Q: The target is bacterial 2-amino-4-hydroxy-6-hydroxymethyldihydropteridine pyrophosphokinase.

Target sequence: MVKCYIGVGSNIGDRQKNIFSAVGLINSIDDIDIKQCSRIYETKSCGYENQRDFFNGVMEIETSLSPEKLLSELKKIEKKMGRKKCVRWGPRVIDLDILFYGMKIIGGKQDLRIPHNELQNREFVLKPLVEIAPEFKHPVLKKTIKQIYGVLK

Starting nanobody, numbered sequentially: EVQLVESGGGLVQPGGSLRLSCAASGFTFNRFDKIGWVRRAPGKGEELVARIELFFGTTYYADSVKGRFTISADISKNTAYLQMNSLRVEDTAVYYCARGVRLDSVSRGTGIWGQGTLVTVSS

Predicted starting complex, target first:
Amino acid sequence: MVKCYIGVGSNIGDRQKNIFSAVGLINSIDDIDIKQCSRIYETKSCGYENQRDFFNGVMEIETSLSPEKLLSELKKIEKKMGRKKCVRWGPRVIDLDILFYGMKIIGGKQDLRIPHNELQNREFVLKPLVEIAPEFKHPVLKKTIKQIYGVLK
Amino acid sequence: EVQLVESGGGLVQPGGSLRLSCAASGFTFNRFDKIGWVRRAPGKGEELVARIELFFGTTYYADSVKGRFTISADISKNTAYLQMNSLRVEDTAVYYCARGVRLDSVSRGTGIWGQGTLVTVSS
Repeated sequence: MVKCYIGVGSNIGDRQKNIFSAVGLINSIDDIDIKQCSRIYETKSCGYENQRDFFNGVMEIETSLSPEKLLSELKKIEKKMGRKKCVRWGPRVIDLDILFYGMKIIGGKQDLRIPHNELQNREFVLKPLVEIAPEFKHPVLKKTIKQIYGVLK
Repeated sequence: EVQLVESGGGLVQPGGSLRLSCAASGFTFNRFDKIGWVRRAPGKGEELVARIELFFGTTYYADSVKGRFTISADISKNTAYLQMNSLRVEDTAVYYCARGVRLDSVSRGTGIWGQGTLVTVSS
């Protein structure tokens, strides 16, 4: 079982209900054991200024799934919950990202880049992550989440 | 000590009913838990009888018990239950409560399992 951190976000419809549903669908996967969830934080949207603000949170999970299979399962959930056909950075019912997969460093194709690209610059990721995993050490930056968040502020 | 403690087993006639209880000790059930009942009949392997996933309340039942058994949980009492109705001789088994049980295979891996309670269905 590998400890992973998953980012969750929503900026359309009942944003809190969307996050709740996504958490439940992830929990229904037998190869995933959810350990804890952060609070939900409201953040300004990226991209189009006419979008609603995002609700964001982070989950700590343990899984026996490979990084590739984990990504596949998360993409299935995004599709099942609906992703509106819109321009890049458009509204999303649910957005699920692998932030960390244990201490692995995967620099492959853009869909599967772990640790998640740019997370050290994103308050909407770092704030919920520091709540539940302040001492987790970033495998590339060699700093804890608490330290990374402190630099951003 | 982290454990699951089953109770409610015993001897019952065919057509009778029993209610099994599973109390968690040393930890509390939460909304992410998947709690199941697994039985081992004499001379047979382990069979997943029922499972409840607490987040949505989604249930699974083996075909052999569907319509007769009902799994439930009460997080406030830290207890899961198996209501067994219309019992048959073939339901005779040791019944184990387990946390973290999978639908696709029964495994004692890192899951928490009770010591079991015997149910005997006999005339």

A: Every structure and binding outcome here comes from computation, not measurement.

Q: The first candidate is Thr58Ile + Leu103Pro. Binder Thr58 has no steady target contact, while the backbone of Leu103, in CDR3, hydrogen-bonds to target Asp30. Is this predicted to be a stronger binder than the start, or a weaker one?

A: A much weaker one, with no reliable bound pose. Proline lacks a backbone NH and restricts loop shape, so it may disrupt the bond to Asp30, though neither substitution is tested alone. The start remains the working design.

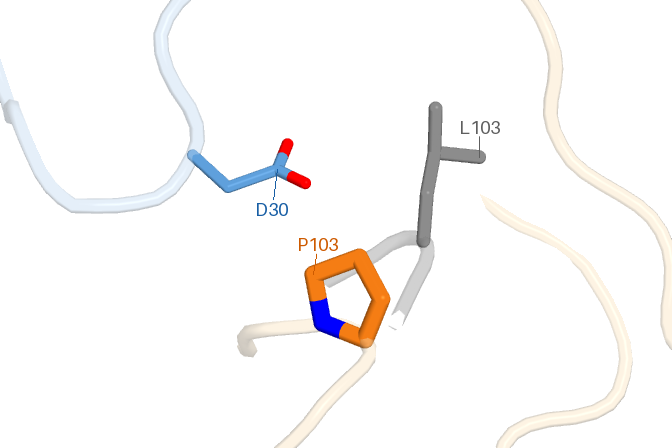
Leu103Pro beside target Asp30, with the old side chain gray, the new one orange and target residues blue. The close-ups each come from a single predicted structure, whose polar contacts are dashed; the text follows the consensus of the predictions, so the two can differ.

Q: Next is Lys34Ser + Arg51His + Glu53Asn. In CDR1, Lys34 hydrogen-bonds to the backbone of target Asn27, Ile29 and Ile32. In CDR2, Arg51 forms a salt bridge with target Asp30, and Glu53 hydrogen-bonds to target Asn27. Which way does predicted affinity shift?

A: Sharply downward, and the binder cannot be placed with confidence. The shorter replacements probably cannot sustain this polar network, but their individual costs are unclear.

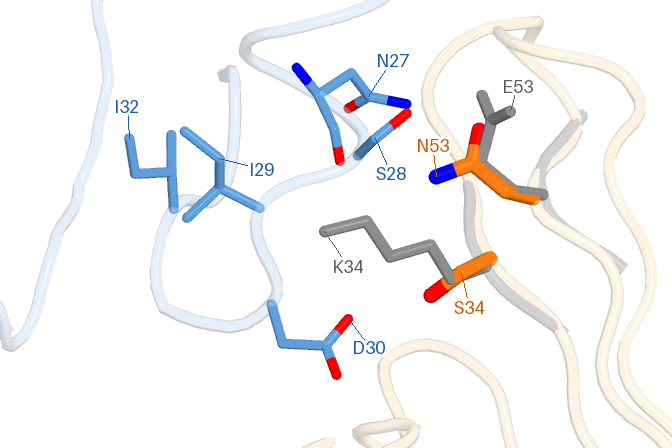
Lys34Ser + Glu53Asn laid onto the earlier pose, near target Asn27, Ser28, Ile29, Asp30 and Ile32.

Q: In Arg31Ile + Val106Ile, binder Arg31 only grazes target Phe20 and Asn27, and binder Val106 has no lasting contact. What is the verdict?

A: Neutral; predicted binding is about flat. Ile31 just brushes target Asn27 and Ile106 makes no steady contact, so both positions seem peripheral. Neither substitution is kept.

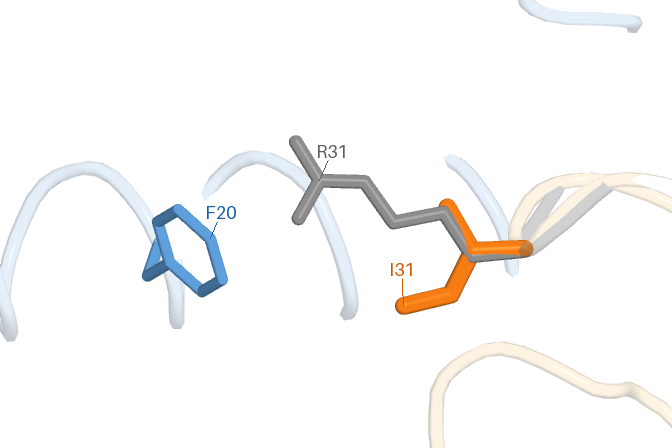
Arg31Ile beside target Phe20.

Q: Arg51Ser + Phe55Tyr + Leu103Ile changes the binder's Arg51 and Leu103, partners of target Asp30, along with CDR2's Phe55, which rests against target Phe20, Val23 and Gly24. Is affinity expected to increase?

A: No; a large decrease is expected, and no dependable pose emerges. Losing the salt bridge could be responsible, as could adding a hydroxyl against a largely nonpolar helix face.

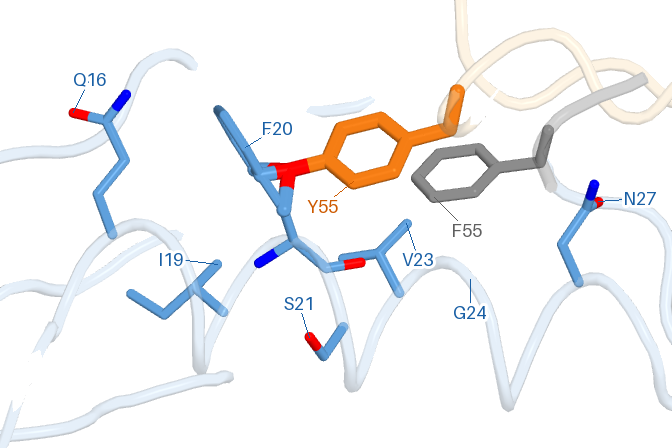
Phe55Tyr with target residues including Phe20, Val23, Gly24 and Asn27.

Q: What is the net effect of Arg51Asn alone, replacing the arginine that pairs with target Asp30?

A: A large net loss in predicted binding. Asn51 makes no steady contact. Binder Phe32 also loses target Val23, Glu53 loses target Asn27, and Phe56 loses target Leu25. The long, positive arginine may therefore help seat the neighbouring loops.

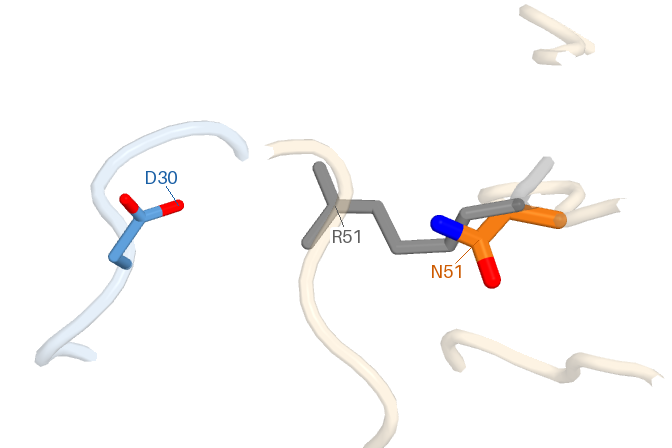
Arg51Asn beside target Asp30.

Q: Asp104, in CDR3, sits close to the like charge of target Asp30. Tighter or looser binding after Asp104Arg?

A: Tighter, in the prediction. Arg104 forms salt bridges with target Asp30 and Asp31, and its backbone hydrogen-bonds to Asp30. Turning repulsion into attraction at this acidic loop is the likely reason. This becomes the working design.

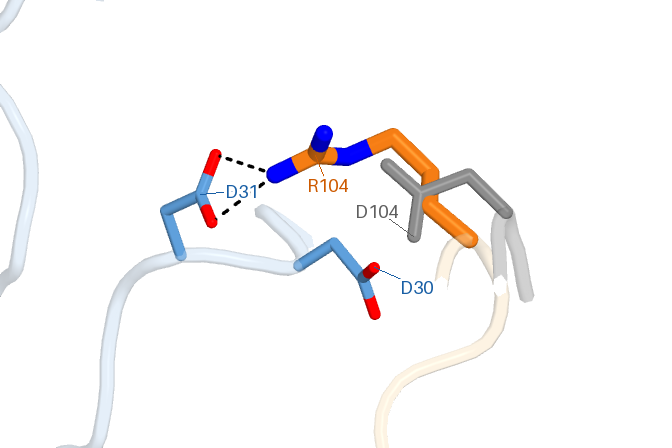
Asp104Arg with target Asp30 and Asp31.

Q: Lys34Trp + Phe56Leu replaces the lysine bonded to the backbone of target Asn27, Ile29 and Ile32, and a CDR2 ring touching target Gly24. Is the modelled binder stronger or weaker than the working design?

A: Far weaker, with no trustworthy pose. Lysine's slender chain and ammonium tip suit a cluster of backbone carbonyls, which bulky tryptophan probably cannot engage in the same way. Leu56 may also contribute.

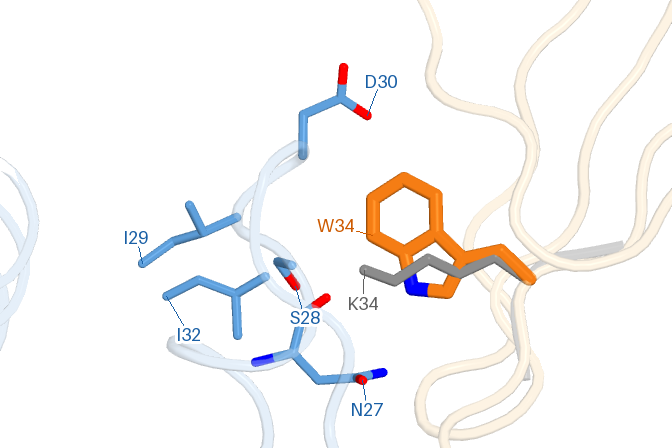
Lys34Trp laid onto the earlier pose, near target Asn27, Ile29, Asp30 and Ile32.

Q: Val101Pro + Thr110Tyr changes CDR3 residues that have no steady target contact. In which direction is affinity predicted to move?

A: Upward. Pro101 lies against target Met1 and Asp33, and Tyr110 also meets Met1. Binder Arg99 gains a salt bridge with target Asp33, while binder Arg102 trades packing against target Asp30 for a backbone-to-backbone hydrogen bond. The rings plausibly add contact surface, and proline may steady the loop. Both substitutions join the working design, with their separate contributions unknown.

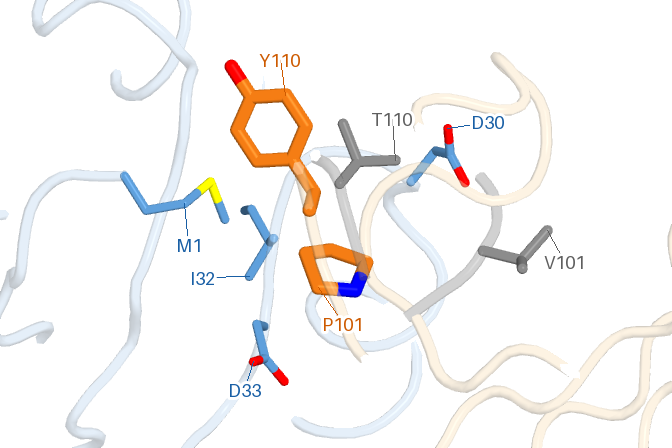
Val101Pro + Thr110Tyr near target Met1, Asp30, Ile32 and Asp33, with the old binder laid onto the new pose.

Q: Now take Phe32Tyr + Arg99Tyr + Arg102Asp. CDR1's Phe32 nestles against target Asn27, Ile34 and Cys37, with a backbone hydrogen bond to Asn27. Arg99 pairs with target Asp33, though near target Lys35. Arg102 pairs with target Asp31 and hydrogen-bonds to target Asp30 and Ser64. What verdict do the predictions give?

A: Strongly unfavourable; computed binding falls and no convincing pose remains. Removing the salt bridges and putting aspartate beside an acidic loop are plausible causes. Tyr32's hydroxyl may also fit poorly.

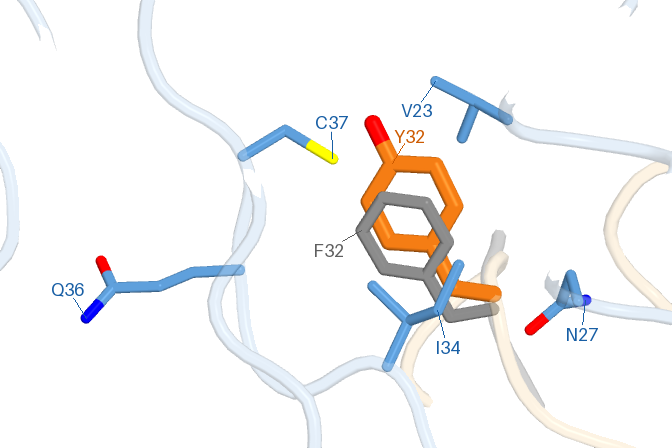
Phe32Tyr laid onto the earlier pose, near target Val23, Asn27, Ile34, Gln36 and Cys37.

Q: Phe32Val + Phe55Ile puts branched side chains in place of the ring at target Asn27, Ile34 and Cys37 and the ring at target Phe20, Val23 and Gly24. Should affinity rise?

A: No; a large drop is expected, and the binder's placement becomes uncertain. Both replacements are hydrophobic, which suggests that size or flat shape matters at one or both positions.

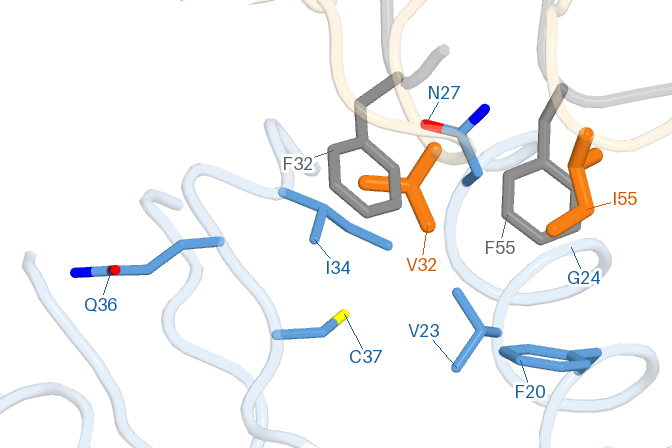
Phe32Val + Phe55Ile with target Phe20, Val23, Gly24, Asn27, Ile34 and Cys37.

Q: What is the net effect of Phe32Ile by itself, at that same patch of target Asn27, Ile34 and Cys37?

A: A large predicted loss. Ile32 keeps the backbone bond to target Asn27 but packs only against Ile34. Farther away, binder Pro101 loses its contacts and Arg99 its salt bridge. The phenyl ring seems to fill this patch in a way that also helps position CDR3.

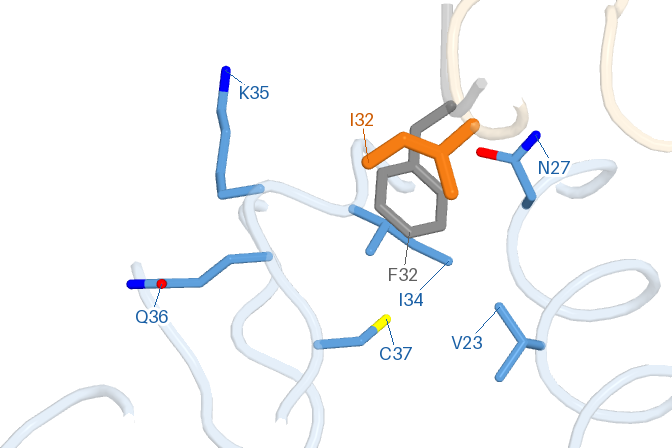
Phe32Ile with target Val23, Asn27 and Ile34 through Cys37.

Q: In Pro101Ala + Leu103Arg + Val106Ser, Pro101 touches target Met1 and Asp33, Leu103's backbone bonds to target Asp30, and Val106 has no stable contact. Tighter or looser?

A: Much looser, as modelled. Arg103 gains a salt bridge with target Asp30, but Ala101 makes no steady contact, and binder Arg102 loses its hydrogen bonds to target Asp30 and Ser64. Extra positive charge apparently cannot offset a disturbed CDR3, though no single substitution can be blamed.

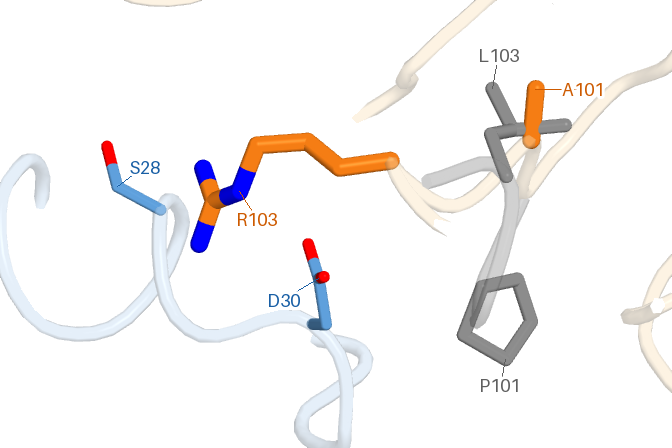
Leu103Arg + Pro101Ala near target Ser28 and Asp30, with the old binder laid onto the new pose.

Q: Phe32His + Phe56Trp swaps the ring at target Asn27, Ile34 and Cys37 and the one at target Gly24. A stronger binder or a weaker one?

A: A far weaker one is predicted. His32 touches target Ile34 and Lys35 and bonds to Ile34's backbone, but no longer meets Cys37. Trp56 spreads over target Phe20, Ser21 and Gly24. Meanwhile binder Pro101 loses its packing and Arg102 its backbone bond, so the new contacts may come at the expense of CDR3's fit.

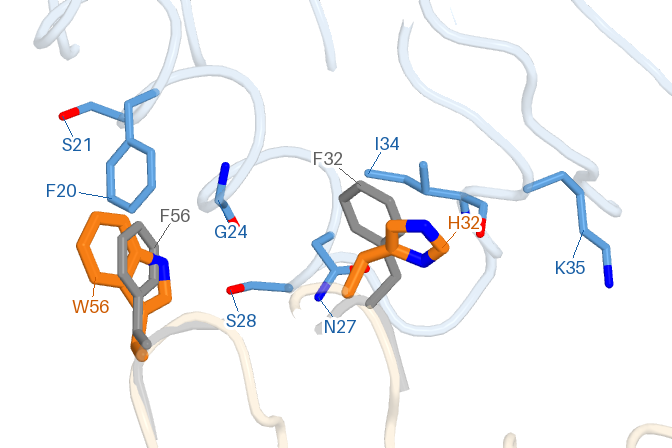
Phe32His + Phe56Trp with target Phe20, Ser21, Gly24, Asn27, Ile34 and Lys35.

Q: Phe32His + Arg102Asn changes that same CDR1 ring and the arginine engaging target Asp30, Asp31 and Ser64. Where does predicted affinity go?

A: Steeply downward. His32 touches only target Ile34. Asn102 keeps the arginine's partners, but a hydrogen bond replaces the salt bridge to Asp31. Reduced packing and the lost charge could both contribute.

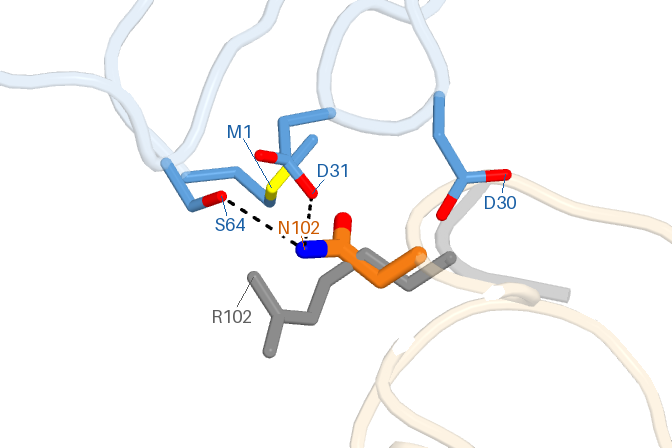
Arg102Asn with target Met1, Asp30, Asp31 and Ser64.

Q: Phe32His + Lys34Leu + Phe56Leu alters the ring by target Ile34 and Cys37, the lysine bonded to the target backbone, and the ring at target Gly24. How would you judge it?

A: Very unfavourable for predicted binding, with no well-defined pose. Leucine's side chain cannot make lysine's hydrogen bonds, which probably compounds a poorer fit at binder position 32.

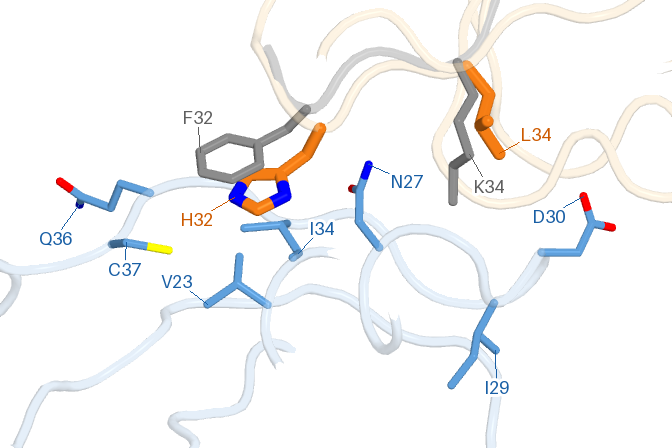
Phe32His + Lys34Leu laid onto the earlier pose, near target Val23, Asn27, Ile29, Ile34 and Cys37.

Q: In Asn30Thr + Asp33Ser + Phe56Gly, the binder's Asn30 and Asp33, in CDR1, have no steady target contact, while Phe56 leans on target Gly24. Is an increase in affinity expected?

A: Yes, an increase is expected, and all three are kept. None of the new residues makes steady contact. Binder Lys34 regains packing against target Asn27, Glu53 touches and hydrogen-bonds to target Ser28, and Phe55 loses target Phe20. Glycine may let CDR2 settle differently, but the contacts do not clearly explain the gain or single out a substitution.

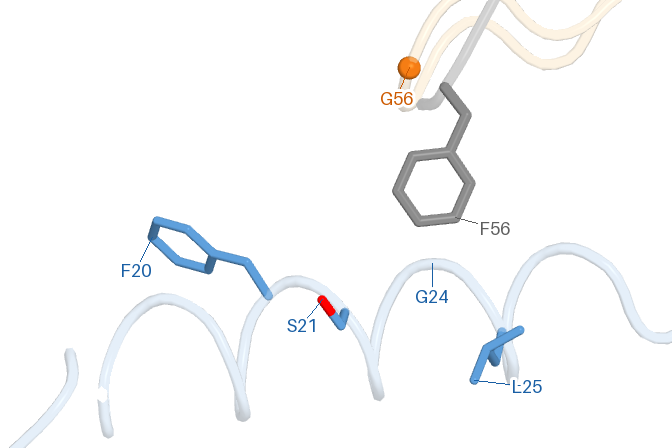
Phe56Gly with target Phe20, Ser21, Gly24 and Leu25.

Q: Which design comes out best overall?

A: The one carrying Asn30Thr + Asp33Ser + Phe56Gly + Val101Pro + Asp104Arg + Thr110Tyr. Its predicted binding is far better than the start's, and its interface is modelled with confidence.

Its sequence: EVQLVESGGGLVQPGGSLRLSCAASGFTFTRFSKIGWVRRAPGKGEELVARIELFGGTTYYADSVKGRFTISADISKNTAYLQMNSLRVEDTAVYYCARGPRLRSVSRGYGIWGQGTLVTVSS

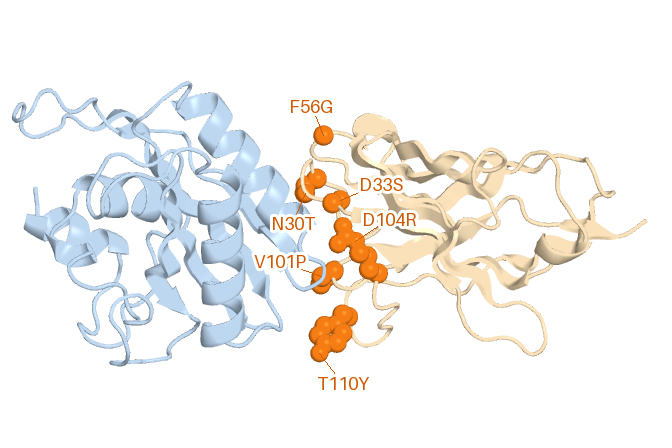
The whole final complex, with the target pale blue, the binder pale orange and side chains that differ from the start as orange spheres.

Q: What does this target want from a binder?

A: The predictions favour phenylalanine at binder position 32, spanning target Val23 on the helix and Ile34, Gln36 and Cys37 on the strand. They also favour keeping Lys34 to bond with the target backbone, Glu53 beside target Ser28, and Phe55 against target Val23 and Gly24, although these three are only ever changed in combinations.

At the target's acidic Asp30 and Asp31, they favour a positive CDR3, with Arg102 and Arg104, whose backbone from positions 102 to 105 hydrogen-bonds to Asp30. Alongside, binder Pro101 and Tyr110 cover target Met1, and Arg99 pairs with target Asp33. Binder Arg51 looks worth keeping, since replacing it in the starting design is costly, although it is not among the final contacts. Position 56 needs no large side chain.

The predictions disfavour acidic residues facing the acidic loop, smaller or more polar replacements for binder Phe32, and new local contacts that come with a loss of CDR3's packing and backbone bonds.